Q: A loop aspartate on this lysozyme inhibitor from Franconibacter sits among three side chains of a 93-residue minibinder. How do the two proteins meet?

Target: MKGYNGLIMAGLIGLSLPAYADITYFSCETGKGTVALKEANGVLHYTMTKNGKEAFSFASKGQDFAGFTYNHYARYQTDYLNVSFSNGGYRYLVFSNEEGNQERRGVTVINLKNSKDYTYECTSAAVDRLNELSEKLTCDIDSAQGCE

Starting binder: NEMEELRKRISKIVLEILKGIVIYLAIAKVKGEGFGEEIEELRSIKKSILDSWPKIMEAEDDEEKFEENVEMLKKLIESFKELKEKIEKKLEQ

A model of the two together, with the target as the first chain:
């Protein structure tokens, strides 16, 4: 029966959308949990995961990773790079910064109501491929030290 | 050598001020209504700092030119501090 009707489970395989491999642009452990910035199925996702549970997430809207901006400034022994978005009265900056011999990576969260900011630095070795987003994201000159 | 150390210190200050300007631009833009003048002033100060910074870093041994550009930067920083305070007071209302 199933041999001549091999469409049942094999047909479900044929109806499956192709699964794209996730691309991890950033990931590290912080004092607040695991920060990750990943692409899946053409959507860019920021997540903060604590104790195996997703405590916060933000996904791009529509096409071209809308909602995220890329900011890069490299000059005078500095290299400042971040990917940022706004959500719920907060602005989030996933950053990779170099100043001389010092490297800092993490996420800065800015409360837009009172201008206070909180930085959660990576406590582990980071996956850091943020520079690969430069060709995919728009630079917002107001939210960047520079767009060059 | 001593000039190079000063340039490093100036660069750190510039980067901190630019971060502050970006934060207050984000705040003012979220509030929108009644902050149009402050937004334009923040953009102007940021542009002026970005234009002045290379002149400080790339000035060779021209001490007079270096000092002129540093003085201009100081005035821009003071303008930002005043504008920051103005924005903060309006947010309290």
């Amino acid at each position: 029966m199933k041999g001549y009707n091999g469409l049942i489970m094999a047909g479900l395989i044929g109806l499956s959308l192709p699964a794209y491999a996730d691309i991890t642009y950033f990931s590290c452990e912080t004092g607040k949990g695991t920060v990750a910035l990943k692409e899946a199925n053409g959507v860019l996702h920021y997540t903060m995961t604590k104790n195996g549970k997703e405590a916060f997430s933000f996904a791009s809207k529509g096409q071209d990773f809308a909602g995220f901006t890329y900011n890069h400034y490299a000059r005078y022994q500095t290299d400042y790079l971040n990917v940022s978005f706004s959500n719920g009265g907060y602005r989030y900056l996933v950053f990779s910064n170099e100043e001389g011999n010092q490297e800092r990576r993490g996420v800065t969260v800015i409360n837009l109501k009172n201008s206070k900011d909180y930085t959660y630095e990576c406590t582990s070795a980071a996956v850091d491929r943020l520079n690969e987003l430069s060709e995919k994201l728009t630079c917002d000159i107001d939210s960047a030290q520079g767009c060059e | 050598n001593e000039m190079e150390e000063l340039r490093k210190r100036i660069s750190k200050i510039v980067l901190e001020i630019l971060k502050g300007i970006v934060i207050y631009l984000a705040i003012a833009k979220v509030k929108g209504e009644g902050f149009g003048e402050e937004i334009e002033e923040l953009r102007s100060i940021k542009k002026s700092i970005l234009d002045s910074w290379p002149k400080i870093m790339e000035a060779e041994d021209d001490e007079e030119k270096f000092e002129e550009n540093v003085e201009m930067l100081k005035k821009l920083i003071e303008s930002f501090k005043e504008l920051k305070e103005k924005i903060e007071k309006k947010l309290e209302q």

A: That is target Asp142, met by binder Leu25 and Lys29 from helix 1 and Arg43 from helix 2. Helix 1 also covers target Ile110, Leu112 and Ser115, while helix 2 lies against target Tyr73 and Tyr76. All structures and binding effects here come from computation, not measurement.

Q: What does the binder mutation V22A do?

A: Val22, in helix 1, rests on target Ser143. With alanine, computed binding goes up, and this candidate becomes the baseline. Ala22 touches target Ser143 and Ala144, so a smaller side chain may let that loop settle closer.

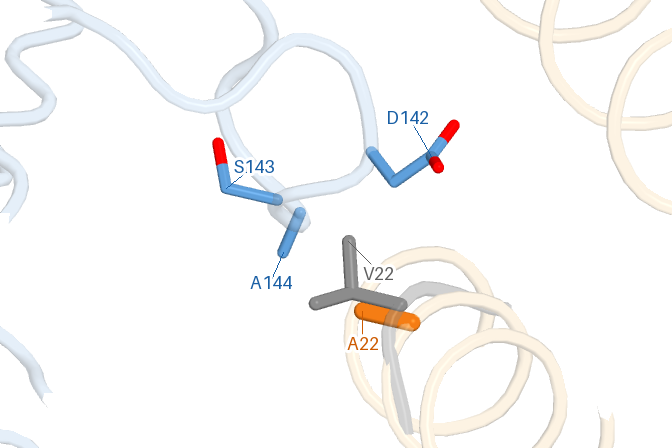
V22A beside target Asp142, Ser143 and Ala144, with the old side chain gray, the new one orange and target residues blue. These views use one predicted model apiece and draw its polar contacts as dashes; a bond that most other predictions lack is treated as absent in the text.

Q: And V30F, further along that helix?

A: Val30 only grazes target Leu112. The predicted effect is positive, and the mutation stays. Phe30 lies against target Gly89 and Leu112, though those contacts may not be the reason.

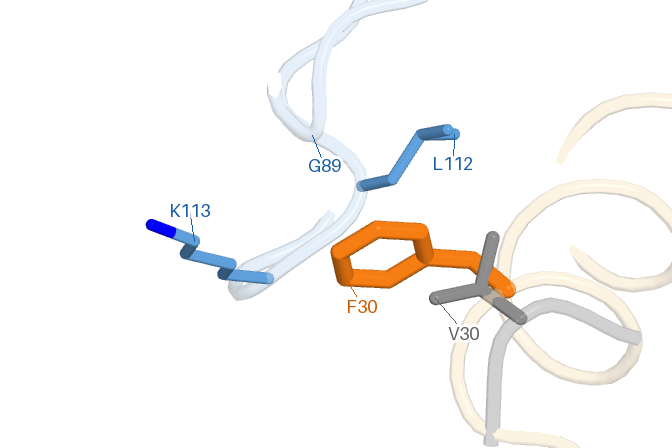
V30F with target Gly89, Leu112 and Lys113.

Q: What about K19F, L25F, I27D and L50M together?

A: In helix 1, Lys19 brushes target Ala144, Leu25 meets target Asp142, and Ile27 covers target Leu112 and Ser115. Leu50, in helix 2, has no stable partner. Computed binding goes down sharply, so the baseline stands. No reliable bound arrangement emerges. A carboxylate beside target Leu112 could be costly, but no mutation is isolated.

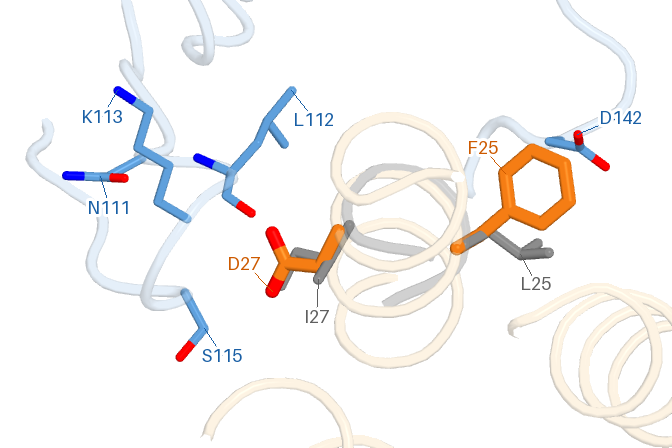
I27D and L25F laid onto the baseline pose, near target Leu112, Ser115 and Asp142.

Q: How does K29R fare?

A: Lys29 forms a salt bridge with target Asp142. Computed binding is essentially unchanged, and lysine stays. Arginine bridges to both target Asp140 and Asp142, without evident benefit.

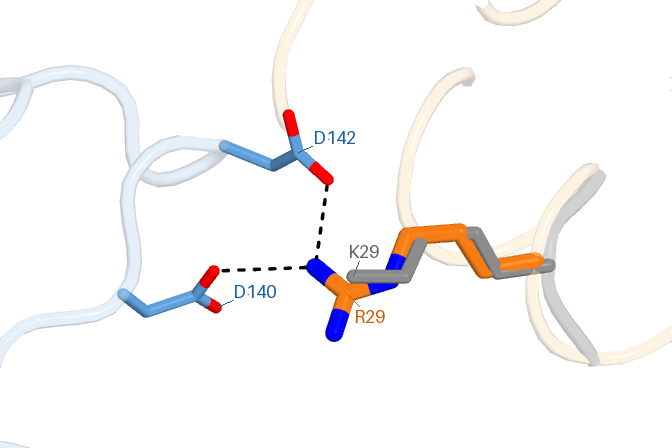
K29R with target Asp140 and Asp142.

Q: What happens with I27V?

A: Ile27 sits on target Leu112 and Ser115. Computed binding goes up, making this the baseline. Valine keeps both contacts, and binder Ile23 now reaches target Ser115. Losing one carbon while staying nonpolar may seat the helix better.

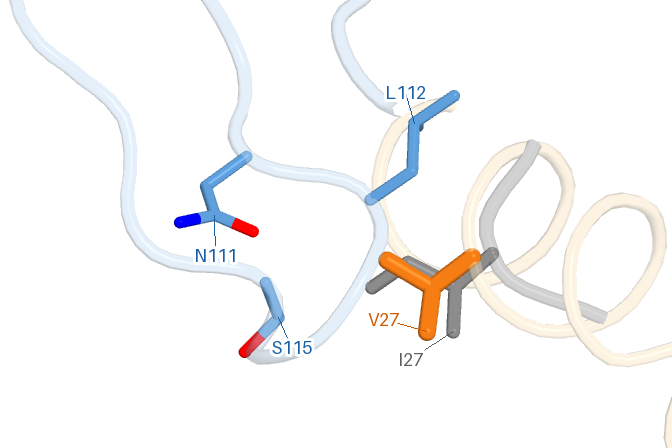
I27V with target Asn111, Leu112 and Ser115.

Q: And R43A, in helix 2?

A: Arg43 pairs with target Asp142. The predicted effect is strongly negative, so arginine remains. Ala43 makes no lasting contact with the target, and the missing salt bridge is the likely cost.

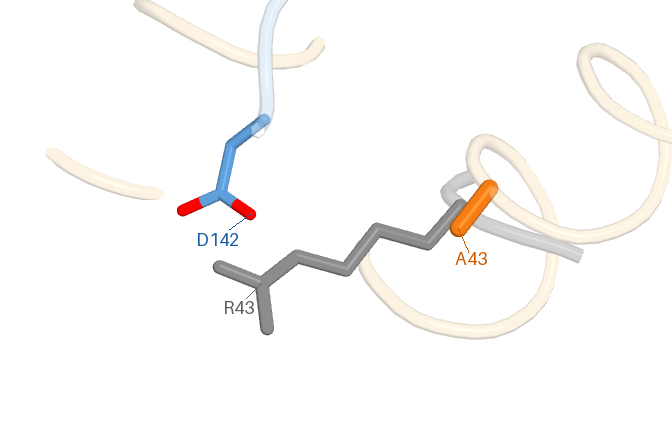
R43A with target Asp142.

Q: What of I23L, K29R, R43V and P54A?

A: Ile23 touches target Ile110 and Ser115, Lys29 and Arg43 bridge to target Asp142, and Pro54, in helix 2, skims target Tyr76. Computed binding goes far down, and the candidate is dropped. Leu23 adds target Asp117, Arg29 keeps the bridge and Ala54 still skims, but Val43 loses contact. That loss probably matters, given R43A, though the other mutations may contribute.

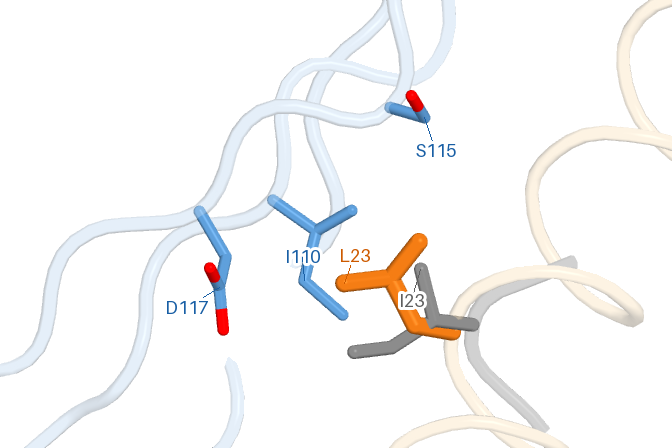
I23L with target Ile110, Ser115 and Asp117.

Q: And K8R, V14A, A26Q and F30R, all in helix 1?

A: Lys8 and Val14 have no regular target partners, Ala26 lightly meets target Arg91 and Leu112, and Phe30 covers target Gly89 and Leu112. A large negative effect is predicted, and none is kept. Arg8 and Ala14 remain unengaged, Gln26 leans on target Arg91 and hydrogen-bonds to target Asp140, and Arg30 retains both partners. These contacts do not explain the drop.

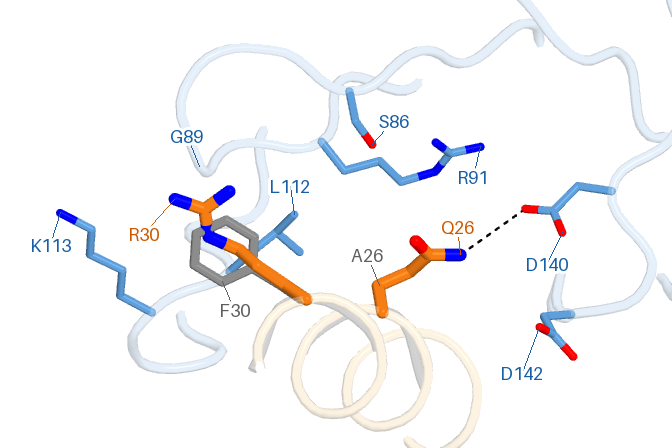
F30R and A26Q with target Gly89, Arg91, Leu112 and Asp140.

Q: What does K46E do?

A: Lys46, in helix 2, hydrogen-bonds to the target backbone at Ile141 and Ser143. Computed binding goes down steeply, so lysine is retained. Glu46 bonds to target Ser143 and the backbone of target Ala144, but the binder shifts and its Leu25 leaves target Asp142. Glutamate cannot donate to backbone carbonyls, and this acidic loop probably repels it.

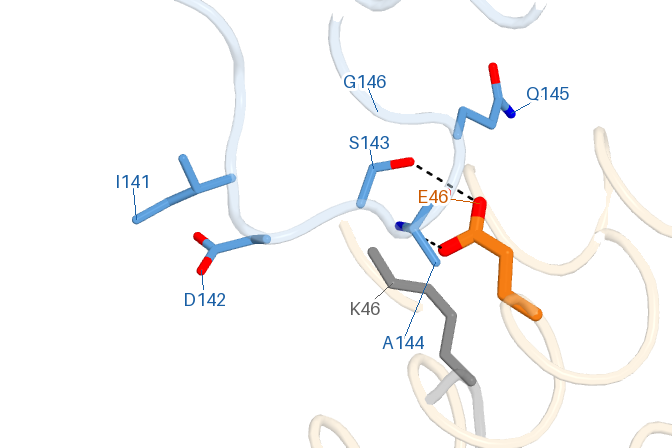
K46E with the target loop from Ile141 to Gly146.

Q: How about V27E?

A: Val27 contacts target Leu112 and Ser115. The predicted effect is heavily negative, and valine stays. Glu27 keeps both partners and hydrogen-bonds to the serine, while binder Tyr24 loses its own bond there. That exchange, with a charge beside leucine, is plausibly unfavorable.

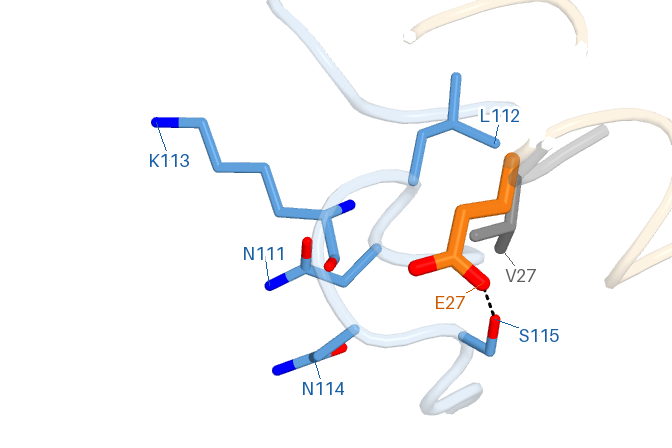
V27E with target Leu112 and Ser115.

Q: And F30M?

A: Phe30 spans target Gly89 and Leu112. Computed binding goes down, leaving the baseline in place. Met30 keeps the leucine but trades target Gly89 for Lys113. Ordering its long, flexible side chain may carry a cost.

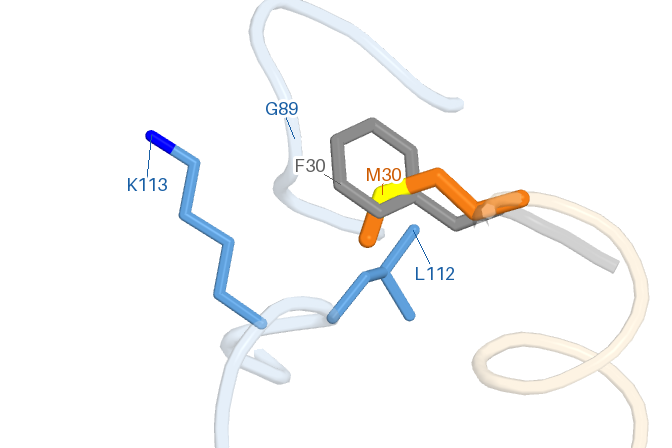
F30M with target Gly89, Leu112 and Lys113.

Q: What comes of S11T, A22G, K29R and L50F?

A: Ser11, in helix 1, grazes target Tyr76, Ala22 meets target Ala144, Lys29 pairs with target Asp142, and Leu50 lacks a consistent partner. The predicted effect is positive, and all four enter the baseline. Phe50 reaches target Tyr73, Arg29 bridges target Asp140 and Asp142, and binder Leu15 gains target Thr78. Thr11 and Gly22 touch only lightly. Aromatic packing is a plausible contributor, since K29R alone changes little, but no mutation can be credited individually.

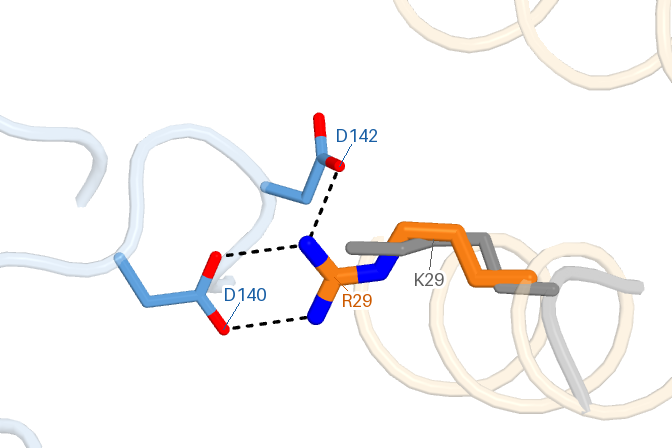
K29R in the combined candidate, with target Asp140 and Asp142.

Q: What about E58R, in helix 2?

A: Glu58 makes a salt bridge with target Arg75 and a hydrogen bond with target Tyr76. Computed binding holds about level, and glutamate stays. Arg58 keeps neither contact, suggesting they add little overall.

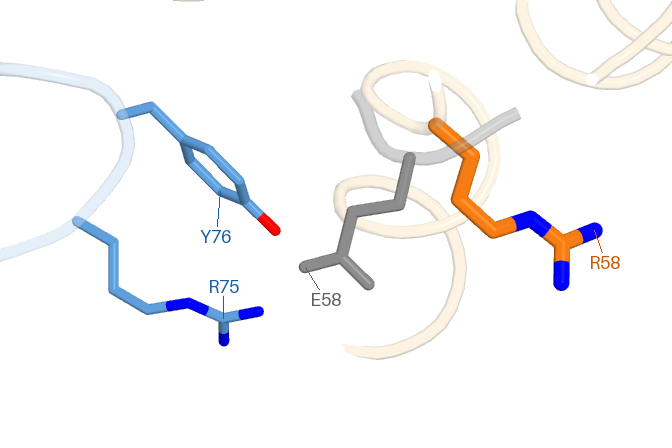
E58R with target Arg75 and Tyr76.

Q: And V27I, R29Y, R43Y and E58M?

A: Val27 lies on target Leu112 and Ser115, both arginines engage target Asp142, Arg29 also holds target Asp140, and Glu58 meets target Arg75 and Tyr76. Computed binding goes down greatly, and the candidate is discarded. Its placement is too uncertain to show contacts. Removing both positive charges is a likely cause, though not an isolated one.

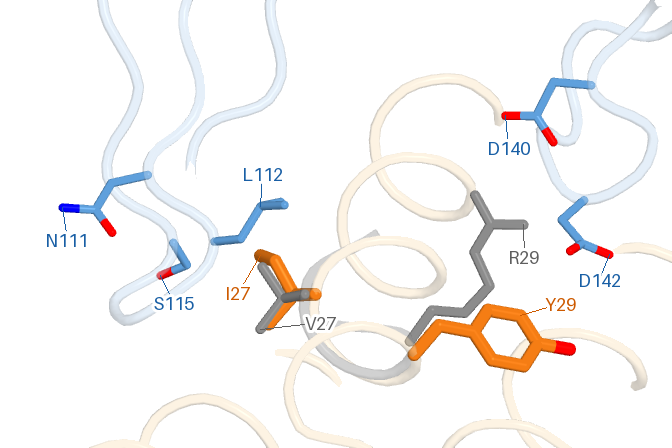
R29Y and V27I with target Leu112, Ser115, Asp140 and Asp142.

Q: How does F30D fare?

A: Phe30 still rests on target Gly89 and Leu112. The predicted effect is roughly neutral, so phenylalanine remains. Asp30 touches just the leucine, and binder Phe50 gains target Gln145. The contacts leave unclear why aspartate is tolerated better than methionine.

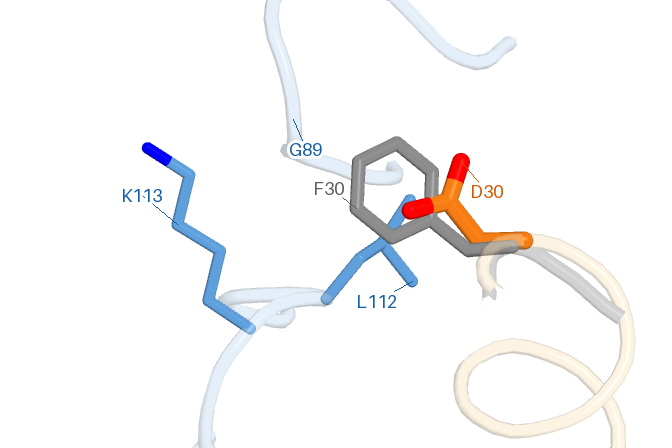
F30D with target Gly89, Leu112 and Lys113.

Q: Which candidate is best overall?

A: The one carrying S11T, V22G, I27V, K29R, V30F and L50F. Its computed binding is far above the start's, and its interface is confidently modelled.

Final binder: NEMEELRKRITKIVLEILKGIGIYLAVARFKGEGFGEEIEELRSIKKSIFDSWPKIMEAEDDEEKFEENVEMLKKLIESFKELKEKIEKKLEQ

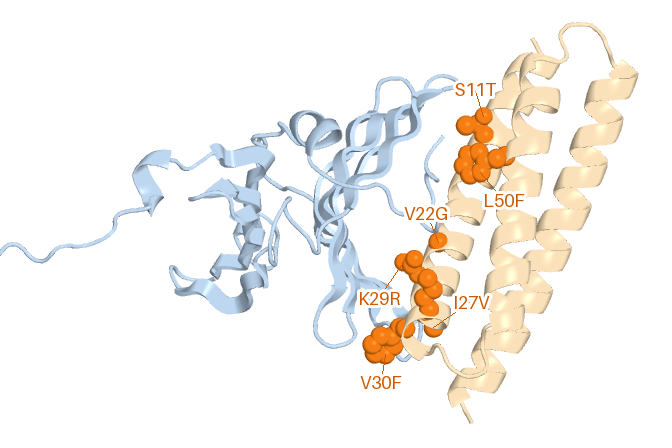
The final complex, with the target pale blue, the binder pale orange and side chains that differ from the start as orange spheres.

Q: So what does this target want from a binder?

A: The predictions favor positive side chains around the target's Asp142 loop, most clearly binder Arg43 and Lys46, with lysine or arginine at 29. They also favor a small residue at binder position 22 and compact, nonpolar valine at 27. At 30, phenylalanine beats valine and methionine, though aspartate does about as well. Binder Phe50, Trp53 and Met57 cover target Tyr73 and Tyr76, but their separate contributions are untested. The changes to avoid are stripping away Arg43 and placing an acid at binder position 27 or 46, even when it brings a new hydrogen bond.